Target, the nitrate/nitrite response regulator protein NarL from Bacteroidota: MGVALHANNSHMKNTFYPDFKYPVADLSAYSLAIGVFVISLKSDEIIQFKPKDAISFKMWLEKYNVRNVDEEEC

Starting antibody Fv, with heavy (HC) and light (LC) chains each numbered sequentially: VH: QVQLQQSGPRLVRPSQTLSLTCAISGDSSSSRFLRYNWIRQSPSRGLEWLGYTRRNSRGRNDYAVSVKSRITVNPDTSRNQFTLQLNSVTPEDTALYYCARGYFAYLGDYWGQGTLVTVSS VL: QSALTQPASVSGSPGQSITISCTGTSSDDVLIGVVSWYQQHPDKAPKVLLYYVIRRPSGVSSRFSGSKSGNTASLTISGLQAEDQADYHCSSLLKNNNYVFGGGTKLTVL

Folding the sequences together gives this model.
């Protein structure tokens, strides 16, 4: 294990990806479908989002440890 | 591996409450993204999603607008079951009722065999 | 009237490829990226073929594939076989988190 994870999760309420209307703190998990992210909010609502730059958006989700359900068994 | 088992056919009179049970076996998953759905099928309406519950009662339930005022879906984790209760039935509720396990955004990776429900005087 | 539209029937000969469409309305109500496809033989429960448009569960033949363009998701069956004769249903999630099914497509293998 190299570097410690992000130190202050309370910032996640005010952390937004450009043109995405939810703060990262609202996000529970995601799956990458063809051309779109399918996202579960902590409210259990499912949304979809098509970023202009999918690689950047995926990296942002990973930076804040939003769960990728595609990497789960069952 | 995962199996959903439904009870046999039901005959119910109009205005009564329909109660159905779906038993789950072979499922060791406890993921919070699992959804336990009820769906019905009739010749006139095809497949209709009715609602879902989660494994614990504190999770979100959603119900189809068409039945929202009459339906309740509940888990019974002590018996590995979930139930459908549909109040005030009419002959238009006559259908083959399925239970199905869903995950995240998709509705049914495993389905029960179906329970024929007839609502008739 | 469903928020998802499918053709009522399609047909093909053994060995051919066929495509079944599933079109959402032009509104933003249907999450077309989460379309699932189910095969249903007579007197049987539906069986999942694809989810999230393109994903195939373990045990489902690679002859079944999916795609989407705009508000339309498509199921393609290649190398058509007699056993493929069945009803095919698409489903998706609406923005109100209700699920919806298309009207179903009867596939006849000639």
């Amino acid at each position: 294990m190299g570097v410690a994870l992000h130190a202050n999760n309370s910032h996640m309420k005010n952390t937004f990806y450009p043109d995405f209307k939810y703060p990262v703190a609202d996000l529970s998990a995601y799956s990458l479908a063809i051309g779109v992210f399918v996202i579960s909010l902590k409210s259990d609502e499912i949304i979809q989002f098509k970023p202009k730059d999918a690689i950047s958006f995926k990296m942002w989700l990973e930076k804040y440890n939003v769960r990728n359900v595609d990497e789960e068994e069952c | 591996q995962v199996q959903l088992q439904q009870s046999g056919p039901r005959l119910v009179r109009p205005s009564q409450t329909l109660s159905l049970t779906c038993a789950i076996s072979g499922d060791s998953s406890s993921s919070r993204f699992l959804r336990y759905n009820w769906i019905r099928q009739s010749p006139s309406r095809g497949l209709e999603w009715l609602g879902y519950t989660r494994r614990n009662s504190r999770g979100r339930n959603d119900y189809a607008v068409s039945v929202k005022s009459r339906i309740t879906v509940n888990p019974d984790t002590s018996r590995n079951q979930f139930t459908l209760q549909l109040n005030s039935v009419t002959p238009e509720d006559t259908a083959l009722y399925y239970c199905a396990r869903g995950y995240f955004a998709y509705l049914g990776d495993y389905w029960g065999q179906g329970t024929l429900v007839t609502v008739s005087s | 009237q469903s928020a998802l539209t499918q053709p009522a029937s399609v047909s093909g000969s053994p060995g051919q490829s066929i495509t079944i469409s599933c079109t959402g309305t032009s509104s933003d109500d249907v999450l077309i990226g989460v379309v699932s496809w189910y095969q249903q033989h007579p007197d049987k429960a539906p069986k999942v073929l694809l989810y999230y448009v393109i994903r195939r569960p373990s045990g489902v033949s690679s002859r079944f594939s999916g795609s989407k363009s705009g508000n339309t998701a498509s199921l393609t069956i290649s190398g058509l076989q007699a056993e493929d004769q069945a009803d095919y249903h698409c489903s998706s999630l609406l923005k109100n988190n209700n699920y919806v099914f298309g009207g179903g497509t009867k596939l006849t293998v000639l």

All structures and binding changes described here come from a computational model's assessment of each variant, not from measurement.

Candidate 1 combines HC R32S with LC V53S. HC R32 hydrogen-bonds to target S28 and forms a salt bridge with target D44, while LC V53 rests against target I34. Predicted affinity falls, and the starting design remains the incumbent. HC S32 only grazes target R67, and LC S53 has no stable partner. The loss at either site could be responsible.

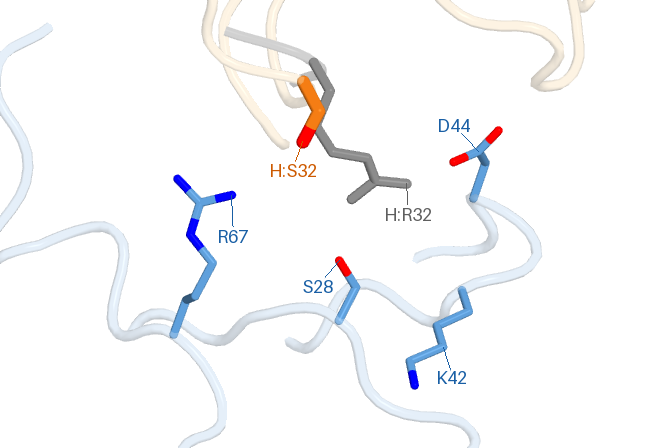
HC R32S near target S28, K42, D44 and R67, with the old side chain gray, the new one orange and target residues blue. Throughout, dashed lines are the polar contacts of just the one model drawn; only those that persist from model to model count as bonds in the text.

Candidate 2 carries HC N56S and LC L31W/N96S. Of the old residues, only LC L31 engages the target, lying against strand residues I46, I47 and Q48. The modelled interaction gets stronger, and all three edits enter the incumbent. LC W31 covers the same stretch, and neither serine makes a lasting contact. LC N97 gains packing on target I46, although LC G33 loses its backbone bond to target Q48 and LC V34 its packing on target V38. The broad indole plausibly covers the strand better, but its effect is not isolated.

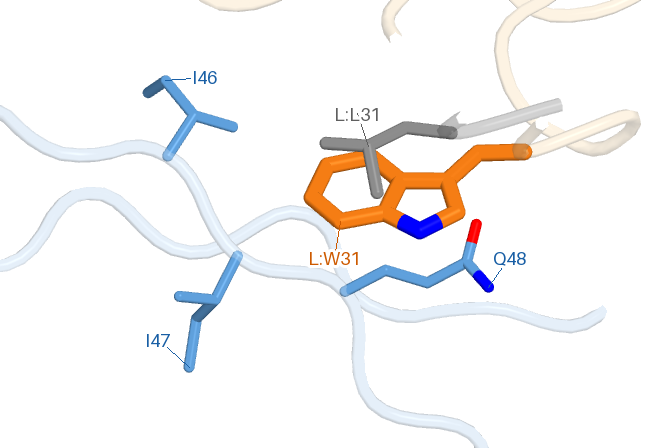
LC L31W beside target I46, I47 and Q48.

Candidate 3 introduces HC R32F and LC G33Y/N97T. HC R32 bonds to target S28 and D44, LC G33 skims target A33, I34 and V36, and LC N97 hydrogen-bonds to the backbone of target I46. The set is predicted to impair binding severely and is dropped. LC Y33 reaches target V36 and K50, but HC F32 and LC T97 disengage, and LC W31 loses target I46 and I47. A loosened hold on that strand may outweigh the tyrosine's gains.

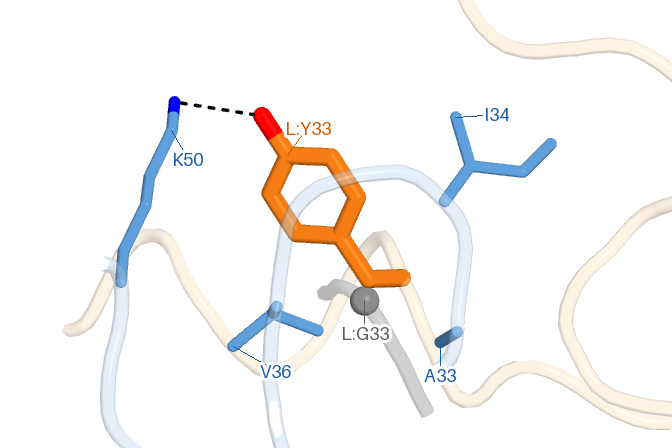
LC G33Y with target A33, I34, V36 and K50.

Candidate 4 is HC F33T/G59H. HC F33, in CDR-H1, sits against target A29, S40, R67 and V69, whereas HC G59 just brushes target D44. Predicted affinity falls sharply, so the incumbent stands. Both new side chains make only glancing contacts. HC S31 gains a hydrogen bond to target E72, but HC R32 and R60 lose their hold on target D44. Threonine is probably too short to replace the ring's contacts.

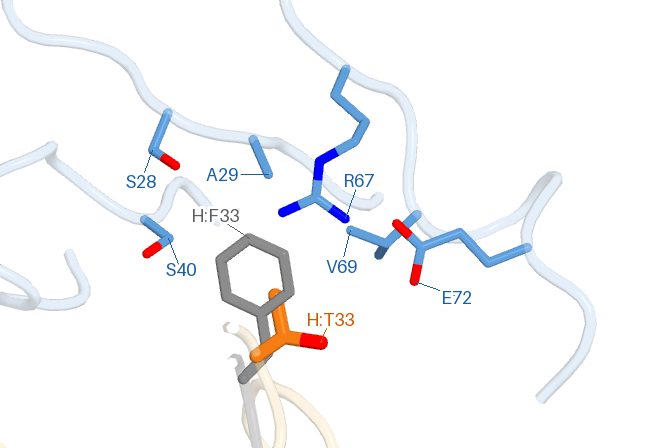
HC F33T among target S28, A29, S40, R67, V69 and E72.

Candidate 5 pairs HC F33Y, at the same patch, with LC R55L. LC R55 hydrogen-bonds to the backbone of target L32 and forms a salt bridge with target D70. The modelled interaction gets much weaker, and neither edit is kept. The antibody cannot be placed reliably, so its new contacts are unknown. Leucine cannot reproduce arginine's polar bonds, and the tyrosine hydroxyl might also fit poorly.

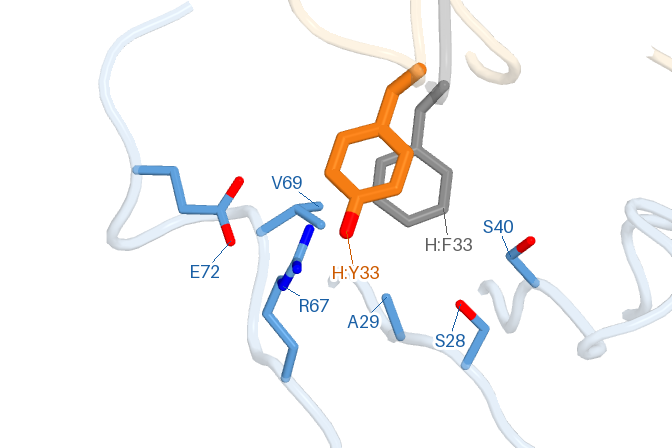
HC F33Y, overlaid on the incumbent's pose, with target S28, A29, S40, R67, V69 and E72.

Candidate 6 makes the edits HC R60Y and LC W31N/Y52N. HC R60 lies on target D44 and E45, LC W31 on target I46 to Q48, and LC Y52 on target A33. The combination is predicted to impair binding and is set aside. HC Y60 keeps the same partners, while LC N31 and N52 hydrogen-bond to target Q48 and S31, respectively. However, LC positions 31, 93 and 97 all stop packing against target I46, suggesting that new polar bonds do not repay the lost hydrophobic cover.

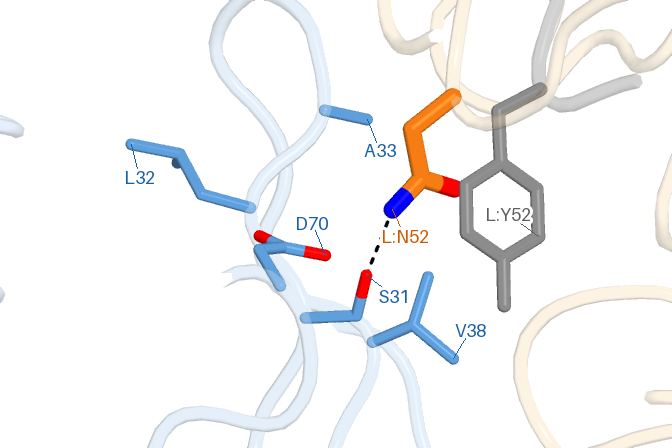
LC Y52N near target S31, L32, A33, V38 and D70.

Candidate 7 has the single edit LC N97F, in CDR-L3. The asparagine both leans on target I46 and hydrogen-bonds to its backbone. Predicted affinity falls steeply, and the asparagine stays. No trustworthy bound arrangement emerges. A small amide likely suits this strand's backbone, whereas a phenyl ring adds bulk and cannot supply the bond.

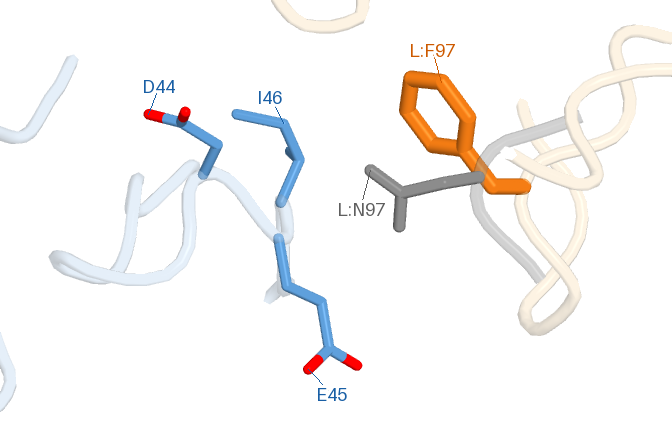
LC N97F beside target D44, E45 and I46.

Candidate 8 is HC R54L, in CDR-H2. The arginine engages target D44 through packing, a salt bridge and a hydrogen bond to its backbone. The edit is predicted to improve binding and joins the incumbent. HC L54 retains only the packing, and a few contacts elsewhere lapse, including the bond from HC R32 to target S28. The contacts do not explain the gain. Possibly, with HC R32, R35 and R60 already around target D44, removing an arginine eases the crowding of positive charge.

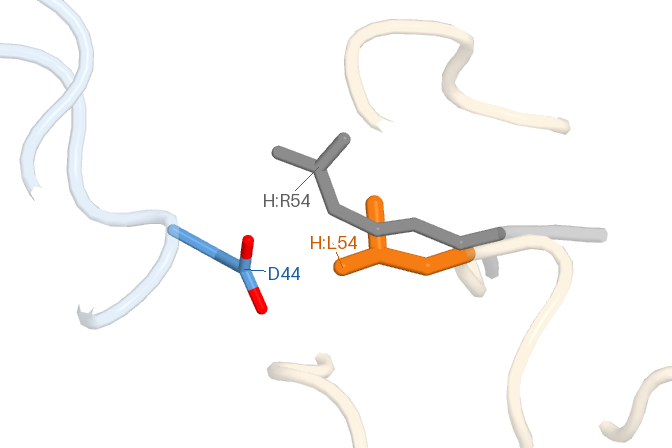
HC R54L against target D44.

Candidate 9 carries HC L54M/Y106R. HC L54 rests on target D44, and HC Y106 has no regular partner. Predicted affinity rises, making this the incumbent. HC M54 stays on target D44, and HC R106 grazes target C74. HC Y103, HC F104 and LC N97 gain packing on target C74, I46 and E45, respectively, while HC R35 loses it on target I46 and LC V53 on target I34. Flexible methionine may fit better, or arginine may suit the target's acidic C-terminal tail; the two cannot be separated.

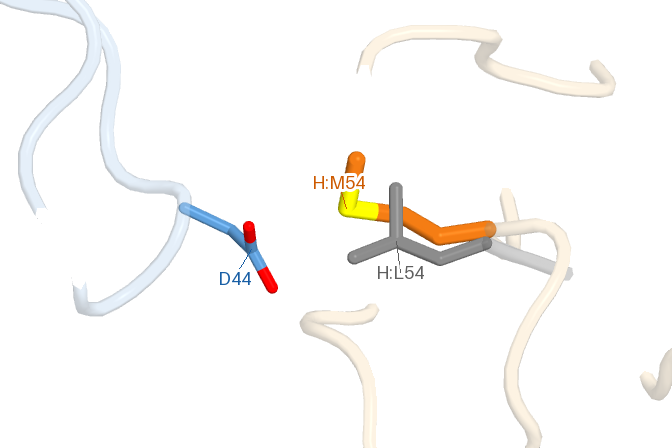
HC L54M against target D44.

Candidate 10 combines HC F33Q/G59Y with LC G33I. HC F33 contacts target S28, A29, S40 and V69, while HC G59 skims target D44 and LC G33 skims target A33 and V36. Predicted affinity is essentially unchanged, and the incumbent is retained. HC Q33 hydrogen-bonds to target R67, LC I33 settles onto target A33 and V36, and HC Y59 stays peripheral. These contacts, with others gained nearby, may offset the missing ring.

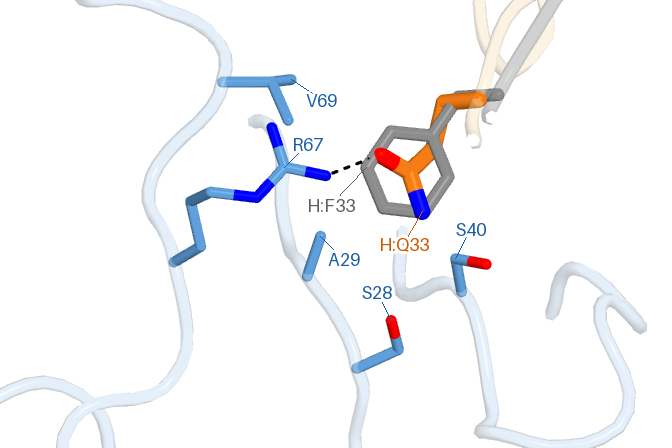
HC F33Q with target S28, A29, S40, R67 and V69.

Candidate 11 is HC M54I/F104H. HC M54 touches target D44, and HC F104, in CDR-H3, nestles among target A29, Y30, S31, V38, I39, S40, I46 and V69. The modelled interaction gets weaker, and the pair is discarded. HC I54 still meets target D44. HC H104 hydrogen-bonds to target S40 and the V38 backbone but covers less of the patch. Reduced nonpolar contact may be the cost, though the branched isoleucine could contribute.

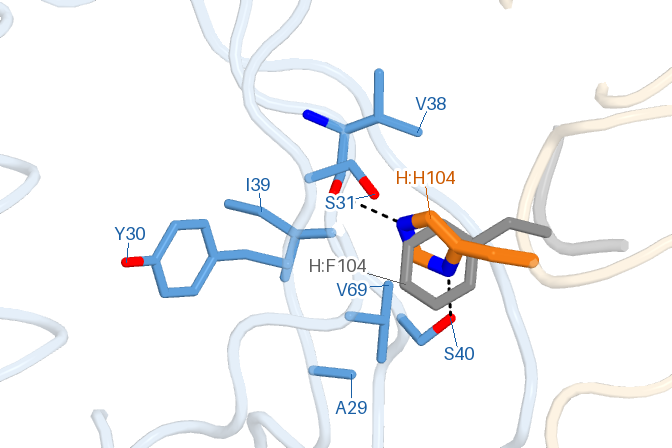
HC F104H among target A29, Y30, S31, V38, I39, S40 and V69.

Candidate 12 makes one edit, HC R35F, at a residue that hydrogen-bonds to the backbone of target D44. It is predicted to impair binding, so the arginine remains. HC F35 finds no stable partner, and HC F104 and LC N97 lose packing on target I46 and E45, respectively. The site appears to need a long hydrogen-bond donor.

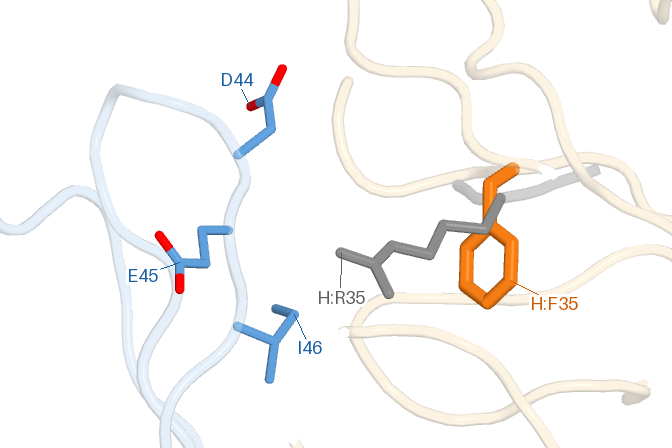
HC R35F near target D44, E45 and I46.

Candidate 13 introduces HC Y103F/F104N and LC V53Y. HC Y103 lies on target V69 and C74, HC F104 fills its broad patch, and LC V53 brushes target I34. The modelled interaction holds about level, and the edits are not adopted. HC F103 keeps the same partners, HC N104 trades its packing for a hydrogen bond to target S40, and LC Y53 covers target A33 and I34. LC V34 also engages target V38 and Q48, so light-chain gains may compensate for the lost ring.

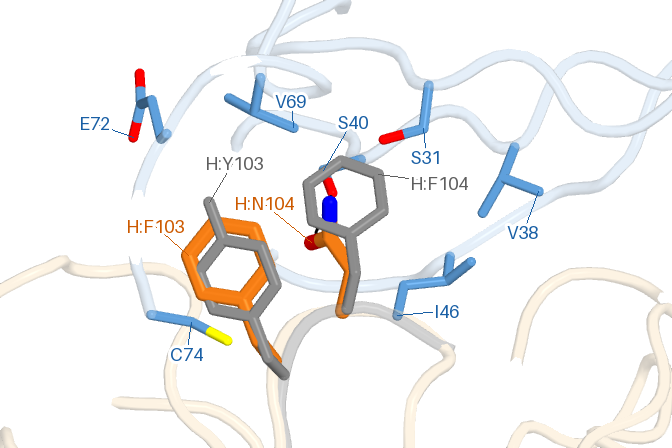
HC Y103F/F104N with target S31, V38, S40, I46, V69, E72 and C74.

Candidate 14 is HC S29I/F33D/A105W. HC S29 and A105 lightly touch target C74 and V38, respectively, and HC F33 sits on target S28, A29, S40 and V69. Predicted affinity falls markedly, leaving the incumbent in place. HC I29 disengages. HC D33 forms a salt bridge with target R67 but lies close to target E72. HC W105 presses on target S31, V38 and I46, while HC F104 and LC N97 lose their packing on that isoleucine. Charge repulsion and crowding are both plausible causes.

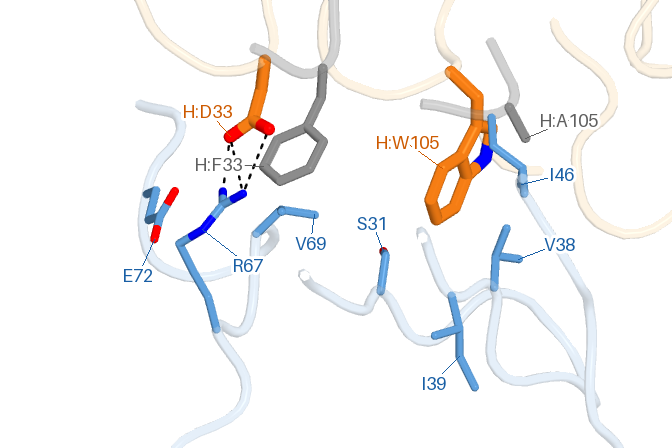
HC F33D/A105W with target S31, V38, I39, I46, R67, V69 and E72.

Candidate 15 carries HC F104S and LC V34H/I54M. HC F104 spans the patch around target V38, LC V34 skims target V38 and Q48, and LC I54 rests on target I34. The modelled interaction gets far weaker, and the set is dropped. The binding geometry is too uncertain to assign contacts. Serine may leave the patch uncovered without compensation, but either light-chain edit could also matter.

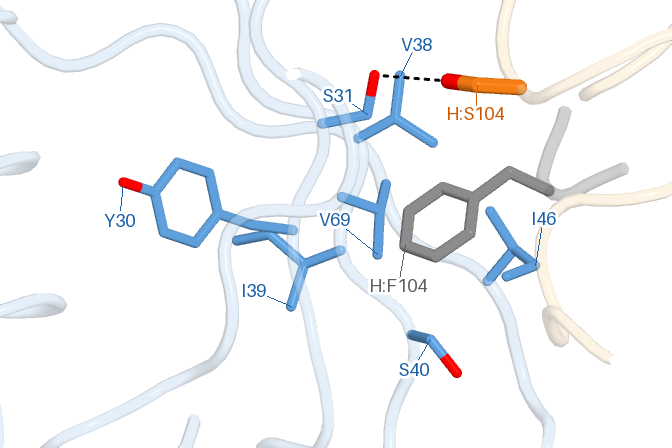
HC F104S among target Y30, S31, V38, I39, S40, I46 and V69.

Candidate 16 is HC R32D/S57Y. HC R32 forms a salt bridge with target D44, and HC S57 has no lasting contact. Predicted affinity hardly moves, and the incumbent stays. Neither new residue engages the target, while LC V53 regains target I34. The salt bridge thus seems dispensable in this background.

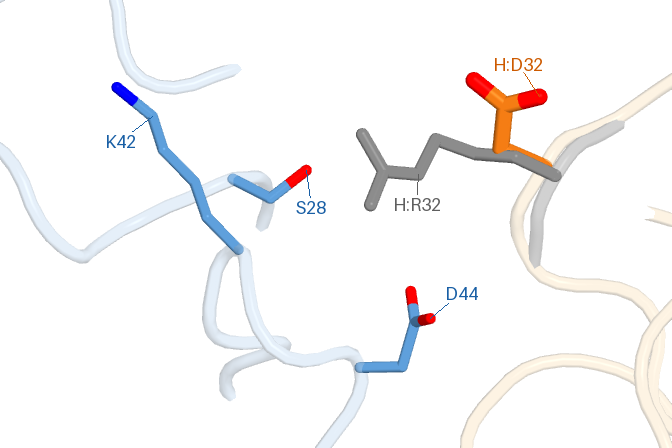
HC R32D near target S28, K42 and D44.

The best design overall carries HC R54M/N56S/Y106R and LC L31W/N96S, and is predicted to bind far better than the start, with a confidently modelled interface: VH: QVQLQQSGPRLVRPSQTLSLTCAISGDSSSSRFLRYNWIRQSPSRGLEWLGYTMRSSRGRNDYAVSVKSRITVNPDTSRNQFTLQLNSVTPEDTALYYCARGYFARLGDYWGQGTLVTVSS VL: QSALTQPASVSGSPGQSITISCTGTSSDDVWIGVVSWYQQHPDKAPKVLLYYVIRRPSGVSSRFSGSKSGNTASLTISGLQAEDQADYHCSSLLKSNNYVFGGGTKLTVL

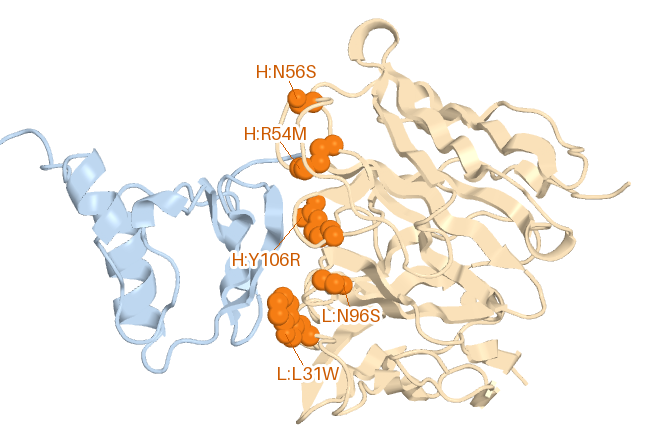
The final complex, with the target pale blue, the binder pale orange and side chains that differ from the start as orange spheres.

Against this target, the predictions favor nonpolar cover of the strands together with hydrogen bonds to their backbone. Aromatic rings supply much of the cover: HC F104 around target V38, HC F33 and Y103 on target V69, and LC W31 on target I47 and Q48. Amides at HC 33 or 104 only break even, and do so alongside added light-chain packing near target A33. Single edits support keeping HC R35 and LC N97, which bond to the backbone of target D44 and I46; the case for LC R55 is less direct.

Beside target D44, the predictions favor leucine or methionine at HC 54 over a salt-bridging arginine. They disfavor phenylalanine at HC 35 or LC 97 and, on evidence from combined edits only, threonine, tyrosine or aspartate at HC 33, histidine or serine at HC 104, and changes that broadly strip packing from target I46.